A nanobody against a bacterial NIPSNAP domain-containing protein

Our target is a bacterial NIPSNAP domain-containing protein, with this sequence: MQRREFLASSVIGSVGTVMAISELTQAVEGSGKSKQLLELRRYQIATPEKRDRLEKFLAEVAIPVWNNLGIRPVGVFRYLEGEDPSLFVLLPHNTCETVIREMAALLSDPRAQAAGKEVLEDSFDDPTYQRVESSLLLAFDGVPQVEVPSTADSRIFQLRIYESHNLTKHVKKVEMFNTGGELAIFRRLKMNPVFFGQALIGTKLPNLTYMLGFDTIEAQKQAWAAFLKDPEWLQLRDKPEYAQTVSNITNILLRPSPVSQI

Our starting nanobody, numbered sequentially rather than by an antibody scheme, is: QVQLQESGGGLVQPGGSLRLSCAASGSISENITLGWYRQAPGKQRELVAAIFFEGIANYADSVKGRFTISRDNAKNTVYLQMNSLKPEDTAVYYCTAKRDDSPRLYWGQGTQVTVSS

The predicted pose of the binder on its target:
Amino acid sequence: MQRREFLASSVIGSVGTVMAISELTQAVEGSGKSKQLLELRRYQIATPEKRDRLEKFLAEVAIPVWNNLGIRPVGVFRYLEGEDPSLFVLLPHNTCETVIREMAALLSDPRAQAAGKEVLEDSFDDPTYQRVESSLLLAFDGVPQVEVPSTADSRIFQLRIYESHNLTKHVKKVEMFNTGGELAIFRRLKMNPVFFGQALIGTKLPNLTYMLGFDTIEAQKQAWAAFLKDPEWLQLRDKPEYAQTVSNITNILLRPSPVSQI
Amino acid sequence: QVQLQESGGGLVQPGGSLRLSCAASGSISENITLGWYRQAPGKQRELVAAIFFEGIANYADSVKGRFTISRDNAKNTVYLQMNSLKPEDTAVYYCTAKRDDSPRLYWGQGTQVTVSS
């Protein structure tokens, strides 16, 4: 009952369509298989030692607190290649209430006092992270809940951000994935979803953001090679209604942190 | 750190066809968008077409339906098939590359396309 106090967004996600506040509120409040709100954070971190410090804080303090709020599974990801020790953290929320309340819950939990001081009381001159950039996404109809497609030690993840030049084309690309059938092709070709989301808040808007999981980097390469020549994809790609729906693609390969639940 | 080498330009009559090619080398990744810009005499450079790794392509309205961009990921090569050429298509055509984390474009040297009746 209290989950109905928040104001649902009236932003129109498709041309000529106005989502009723009550329908958006139901989707956000987790009515069964309703769509999650996905919080994706990037912690910009200067050194591997500081990354390790943050990961320890995540494992001992933040993730237990988040799990107690029903935020699970929490993903923690490192870049697959290169020297950047920054982290991506995925928080799947079942309601907007936990989006609002998680910081206060974290800071008030006894774990924060017991094990969190190295991060929460770090000095101004020597911060654990340089900054955090965050986005909030509404999960797709075709992947309404976060999925964990692999538990292999060698598993890797692929994060992709598709920008569009306007809202109309953005909604068309979201449709292309869902009712257009692109997600079904991904699943058939073992391009296994972790999440798919329409960004509501963040940078590079409008965008949709998704993550795929694979048992190995070789599996990822094989799946994409098959996808690029797949007859169903080629036919879908060439439909005029989906022309010019993507203006920029960000593509990031990741590996799980030791503390990741994904 | 991306190097781009164009080929395939030339002189053609209106209604004719040309195929441009561009080989990309250097720090190439799946994060590279490949494309073509053109600059006609006295005009600013303009986007002609761009293609992402997975084959999604964008076209300028002026060339839509006449030009086709494609890429061969194994060869790191991008192609522009130009059909039904018009005098207005006369320009220097530049191969371009863009990394996903930067608005900066890498540029080739350009190849002249002249459509003359």
């Amino acid at each position: 009952m209290q989950r109905r106090e928040f104001l649902a967004s009236s932003v129109i996600g498709s041309v000529g369509t106005v989502m009723a506040i009550s329908e958006l509120t139901q989707a956000v409040e987790g009515s069964g298989k309703s769509k999650q709100l996905l919080e994706l954070r990037r912690y910009q971190i200067a050194t591997p030692e500081k990354r390790d410090r943050l990961e320890k804080f995540l494992a001992e303090v933040a993730i237990p607190v988040w799990n107690n709020l029903g935020i699970r599974p929490v993903g923690v990801f490192r870049y697959l290649e290169g020297e950047d020790p920054s982290l991506f953290v995925l928080l799947p929320h079942n309601t907007c209430e936990t989006v609002i309340r998680e910081m206060a819950a974290l800071l008030s939990d006894p774990r924060a006092q017991a094990a969190g001081k190295e991060v929460l009381e770090d000095s101004f001159d020597d911060p654990t992270y340089q900054r955090v950039e965050s986005s909030l996404l509404l999960a797709f109809d075709g992947v309404p809940q976060v999925e964990v497609p692999s538990t292999a030690d060698s598993r890797i993840f692929q994060l992709r951000i598709y920008e569009s030049h306007n809202l109309t084309k953005h909604v068309k690309k979201v449709e292309m994935f869902n009712t257009g059938g692109e997600l079904a092709i991904f699943r058939r070709l073992k391009m296994n979803p972790v999440f798919f989301g329409q960004a509501l808040i963040g940078t590079k808007l409008p965008n949709l953001t998704y993550m795929l999981g694979f048992d190995t980097i070789e599996a990822q390469k094989q799946a994409w090679a098959a996808f690029l020549k797949d007859p169903e994809w080629l036919q879908l790609r060439d439909k005029p209604e989906y022309a010019q729906t993507v203006s920029n693609i960000t593509n990031i390969l990741l590996r799980p942190s030791p503390v990741s639940q994904i | 750190q991306v190097q781009l080498q164009e080929s395939g330009g030339g002189l053609v009559q209106p209604g004719g066809s040309l195929r441009l090619s561009c080989a990309a080398s250097g720090s190439i990744s799946e994060n590279i968008t490949l494309g073509w810009y053109r600059q006609a005499p006295g005009k600013q450079r303009e986007l002609v077409a761009a293609i992402f790794f997975e084959g999604i392509a964008n076209y300028a309205d002026s060339v839509k339906g006449r030009f086709t961009i494609s890429r061969d990921n194994a060869k790191n090569t991008v192609y522009l098939q130009m059909n039904s050429l018009k005098p207005e298509d006369t320009a220097v055509y530049y191969c371009t590359a863009k990394r996903d984390d930067s608005p900066r474009l890498y540029w080739g040297q350009g190849t002249q396309v002249t459509v003359s009746s």

Every structure and effect on binding you will meet here is predicted by computer, not measured in a laboratory.

When Glu54Phe is introduced in the first round, the predicted complex is far weaker. Glu54, in the binder's CDR2, forms a salt bridge with target Arg160 and rests against target Trp224. With phenylalanine, the binder has no reliable placement. A ring cannot pair with arginine's charge as a carboxylate does, which probably matters here. We keep the starting design.

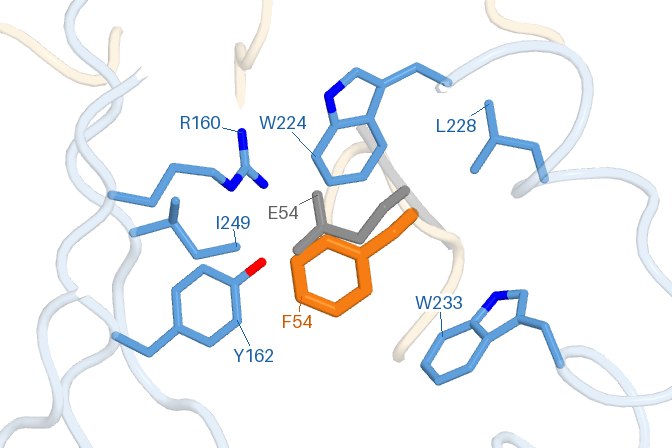
Glu54Phe near target Arg160 and Trp224, with the old side chain gray, the new one orange and target residues blue. Only one of the repeated predictions is pictured each time, with dashes for its possible hydrogen bonds; the text follows the consensus of the predictions, so the two can differ.

In round two, the complex formed with Asp100Asn + Asp101Gly is likely tighter than with the running best. In CDR3, Asp100 lies against target Thr250 and hydrogen-bonds to the backbone of target Asn251, while Asp101 has no lasting partner. Afterwards, Asn100 touches target Ile249 and bonds to its backbone, and the Gly101 backbone bonds to target Asn248. The binder gives up Lys98's hydrogen bond to that Asn248 and Asn31's packing against target Asn251. Less charge and more flexibility may help the loop settle along this strand, though we cannot credit either change alone. The pair becomes our running best.

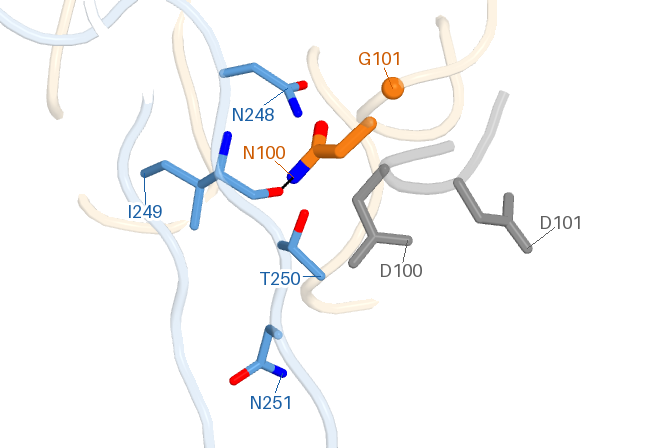
Asp100Asn + Asp101Gly beside target Asn248, Ile249, Thr250 and Asn251.

Next, think of Phe52Trp + Asn100Tyr as a large predicted downgrade to binding. Phe52, in CDR2, sits against target Val246, Asn248 and Ile249, and binder Asn100 meets that same Ile249. With both enlarged, no convincing complex emerges. Crowding is plausible, but either change could be responsible, and we keep neither.

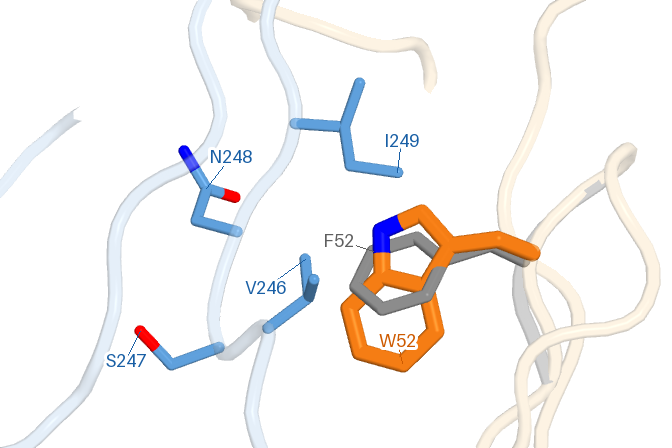
Phe52Trp beside target Val246, Ser247, Asn248 and Ile249.

If you make Phe52Ile alone, predicted binding goes down sharply. The phenylalanine's contacts with target Val246, Asn248 and Ile249 give way to an uncertain arrangement. Isoleucine is also hydrophobic, but shorter and branched, so this surface seems to need a particular shape. Phe52 stays.

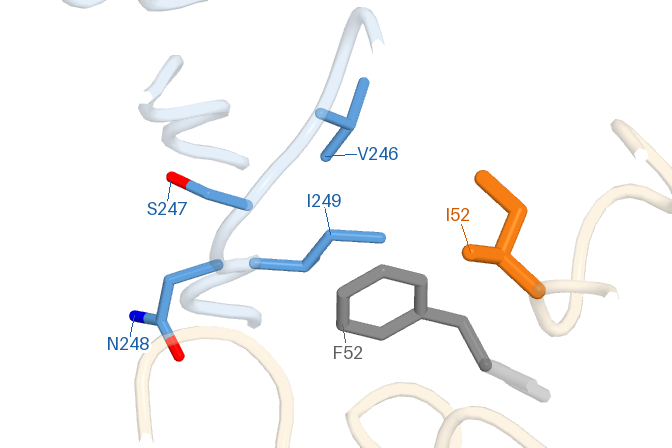
Phe52Ile against target Val246 through Ile249.

With Glu54Leu installed, we expect a far inferior binder. In the running best, Glu54 leans on target Trp224 and Arg160 and pairs with the arginine's charge. Leucine offers nonpolar surface at a similar size, yet the binder finds no clear position. That points again to the missing charge, and we retain glutamate.

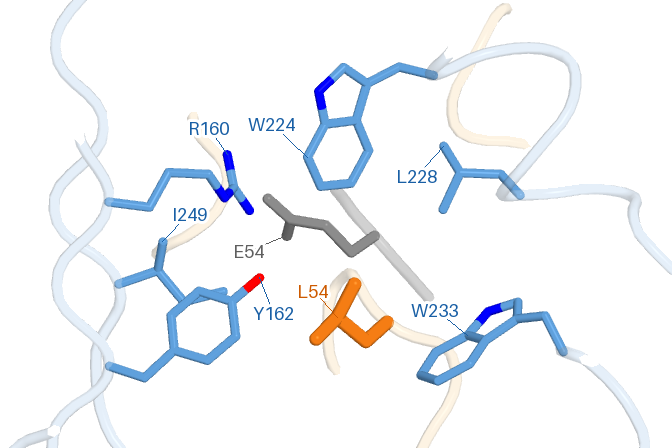
Glu54Leu near target Arg160, Tyr162 and Trp224.

When Gly55Asp + Tyr59Leu is introduced in round six, the modelled complex is much weaker. In CDR2, Gly55 only grazes target Arg237, and Tyr59 makes a backbone hydrogen bond to target Gln244. You might expect aspartate to suit the arginine, and leucine to keep a backbone bond, but the pair docks unconvincingly. The contacts do not tell us why, and we drop both changes.

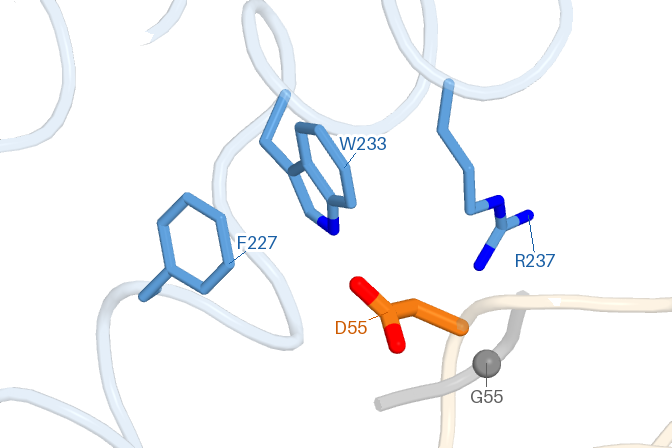
Gly55Asp, laid onto the earlier design's pose, near target Phe227, Trp233 and Arg237.

The complex formed with Phe52Met + Glu54Arg is likely far looser than with the running best. We remove both the ring lying along target Val246, Asn248 and Ile249 and the acid paired with target Arg160, and the binder's placement becomes unreliable. Two facing arginines could repel, although methionine may share the blame. Neither is kept.

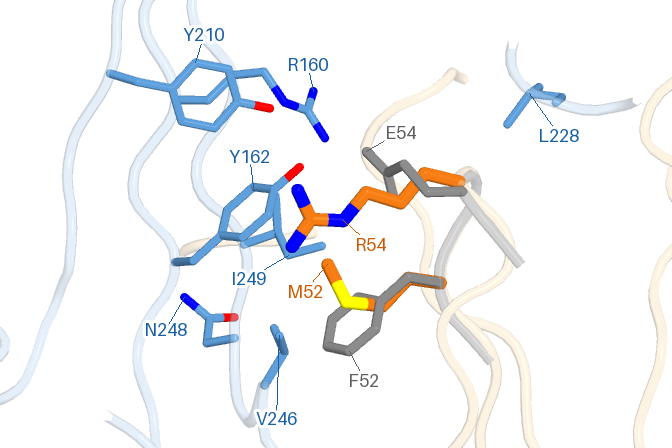
Phe52Met + Glu54Arg, laid onto the earlier design's pose, near target Arg160, Val246, Asn248 and Ile249.

Think of round eight's Asn58His + Asn100Phe as a major downgrade to computed binding. Binder Asn58, in CDR2, hydrogen-bonds to the backbone of target Val246, as Asn100 does to that of target Ile249. With rings at both positions, there is no trustworthy complex to inspect. Small amides may reach these backbone groups more easily, though we cannot separate the two changes. Both asparagines stay.

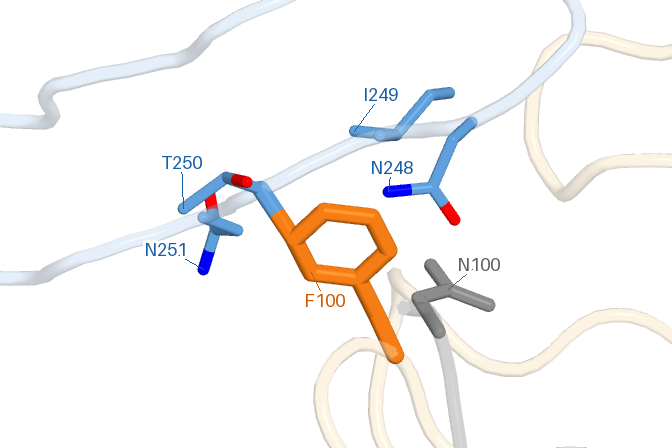
Asn100Phe beside target Asn248, Ile249, Thr250 and Asn251.

If you make Glu30Leu, in CDR1, predicted binding goes down. Glu30 hydrogen-bonds to target Asn251, whereas leucine only brushes target Gln158, Arg160, Gln220 and Asn251. Elsewhere, binder Asn31 regains its packing on target Asn251, and Glu54 gains hydrogen bonds to target Tyr162 and Trp233 but leaves Trp224. Binder Asn100 and Gly101 lose their hydrogen bonds to the target strand. Leucine apparently fits too loosely to repay these losses, so we pass over it.

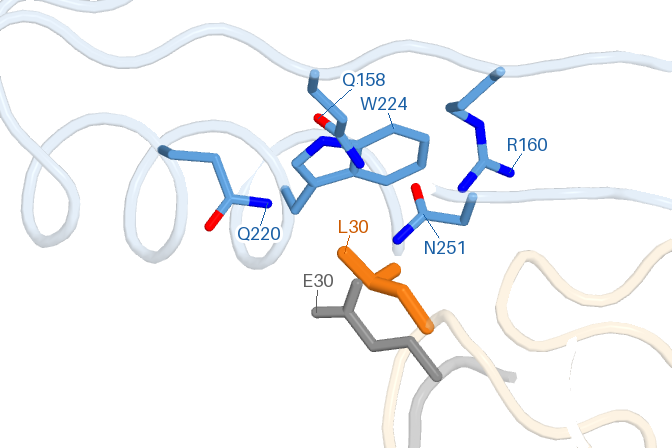
Glu30Leu among target Gln158, Arg160, Gln220, Trp224 and Asn251.

With Phe53Arg installed, the binder is predicted to be much inferior. Phe53, in CDR2, rests on Leu228 in a target helix, and with arginine the model cannot place the binder with confidence. A charged side chain is probably a poor partner for that nonpolar spot. We keep the ring.

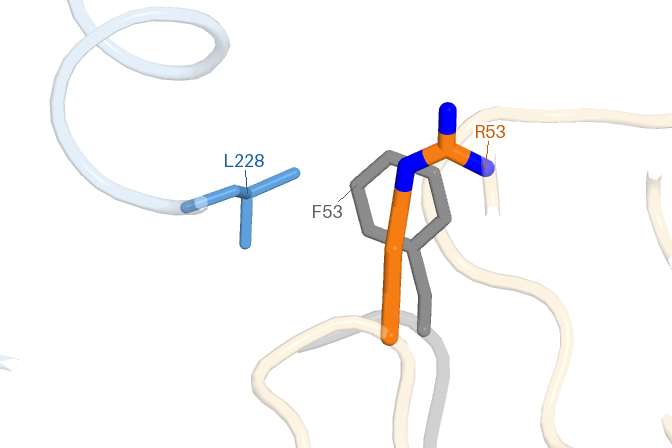
Phe53Arg next to target Leu228.

When Asn31Gln + Phe52Tyr is introduced, the computed complex is far weaker. Asn31, in CDR1, makes only light contact with target Asn251 here, while Phe52 covers target Val246, Asn248 and Ile249. Each change adds very little, a methylene or a hydroxyl, yet no dependable pose remains. This round cannot say which matters, and the running best stands.

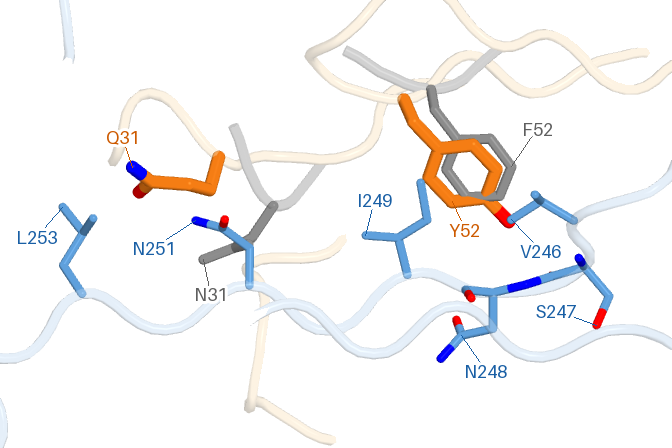
Asn31Gln + Phe52Tyr near target Val246 through Ile249, Asn251 and Leu253.

In round twelve, the complex with Gly55Ile + Gly101Asn is likely much looser than with the running best. Binder Gly55 just reaches target Arg237, and the Gly101 backbone bonds to target Asn248. Replacing both leaves the docking unresolved. Glycine permits tight spaces and backbone angles that other residues resist, and either loop may depend on that. Both glycines remain.

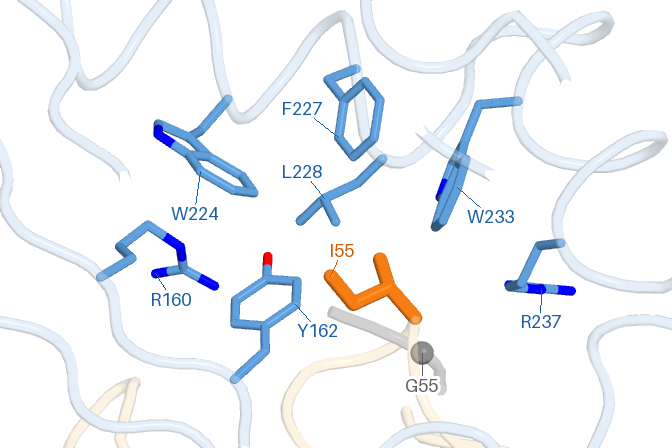
Gly55Ile, laid onto the earlier design's pose, near target Phe227, Trp233 and Arg237.

Now think of Phe52Tyr, on its own, as a severe downgrade to predicted binding. The ring that meets target Val246, Asn248 and Ile249 gains only a hydroxyl, and the pose is again uncertain. So this change could by itself account for the result with Asn31Gln + Phe52Tyr. Taken with isoleucine, it suggests a close fit that tolerates neither a different shape nor a polar tip. We stay with phenylalanine.

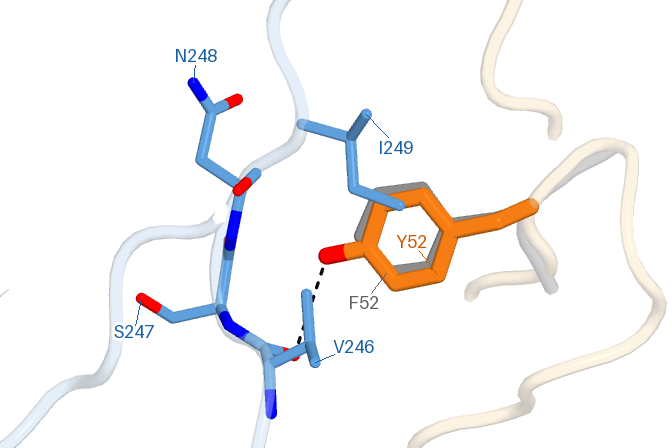
Phe52Tyr beside target Val246, Ser247, Asn248 and Ile249.

If you make Glu30Met, predicted binding goes up. Glutamate's hydrogen bond to target Asn251 is replaced by methionine packing against both that residue and target Trp224. Binder Phe52 also picks up target Ser247, and binder Ile56 picks up target Trp233. Since leucine fared worse here, hydrophobicity alone cannot be the explanation. More likely, the longer, unbranched chain reaches the tryptophan where leucine cannot. This becomes the running best.

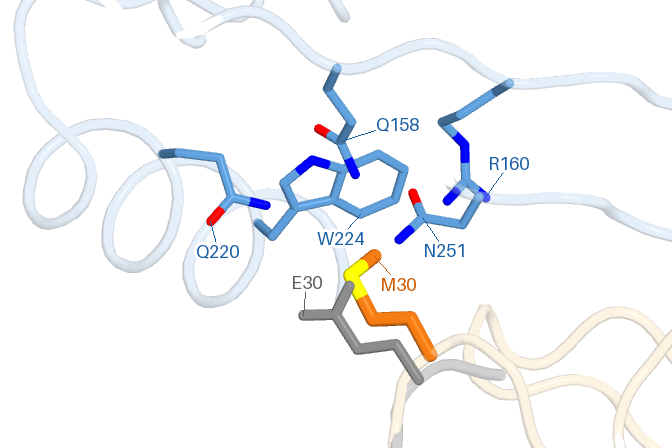
Glu30Met among target Gln158, Arg160, Gln220, Trp224 and Asn251.

With Asn31Ala installed on that design, we expect a far inferior binder. Asn31 now hydrogen-bonds to the backbone of target Asn251. Alanine makes no lasting contact, and neighboring Met30 loses its hold on Asn251 too. The amide seems to steady this part of CDR1 against the strand, so we keep it.

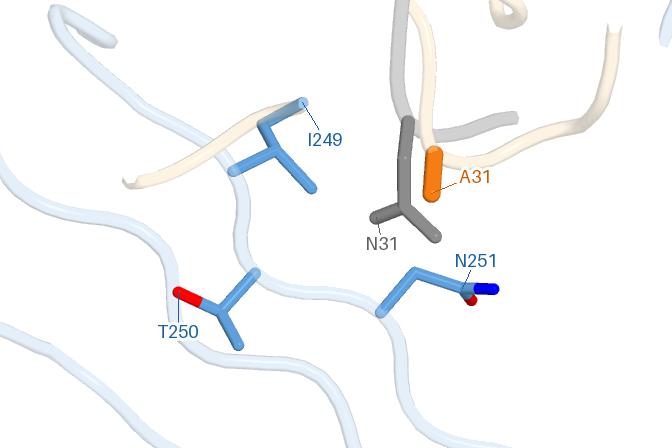
Asn31Ala near target Ile249, Thr250 and Asn251.

Our best design overall therefore carries Glu30Met + Asp100Asn + Asp101Gly. Its interface is modelled with confidence, and it is predicted to bind far better than the start. Its sequence is: QVQLQESGGGLVQPGGSLRLSCAASGSISMNITLGWYRQAPGKQRELVAAIFFEGIANYADSVKGRFTISRDNAKNTVYLQMNSLKPEDTAVYYCTAKRNGSPRLYWGQGTQVTVSS

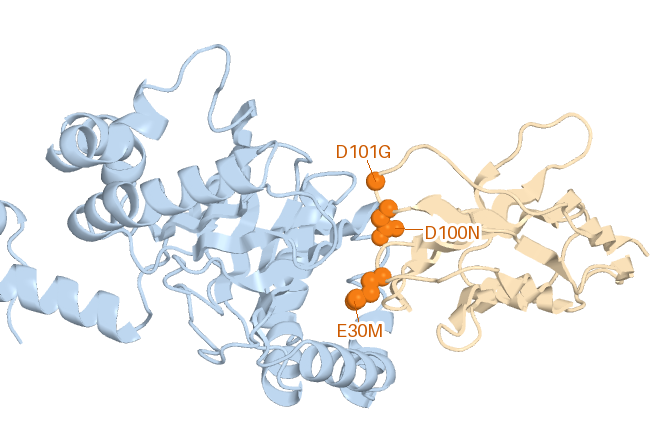
The final complex, with the target pale blue, the binder pale orange and side chains differing from the start as orange spheres.

So what does this target want? The predictions favor a binder that follows its loop and strand from Gln244 to Asn251 with hydrogen bonds, many involving backbone. Binder Asn31, Asn58 and Asn100 offer small amides to the target backbone, while Tyr59 and Gly101 contribute their own backbones. Of these, only Asn31 is tested alone.

Around those bonds, the predictions favor well-fitted nonpolar side chains on the binder: Phe52 over target Val246 through Ile249, Phe53 on target Leu228, Ile56 against target Trp233 and Val246, and flexible Met30 reaching target Trp224. They also favor an acid, Glu54, opposite target Arg160.

They argue against removing that acid, swapping Phe52 even for tyrosine, putting arginine at binder position 53, or using leucine at 30 or alanine at 31. More tentatively, since the evidence comes from paired changes, avoid rings at 58 and 100, and leave the glycines at 55 and 101 in place.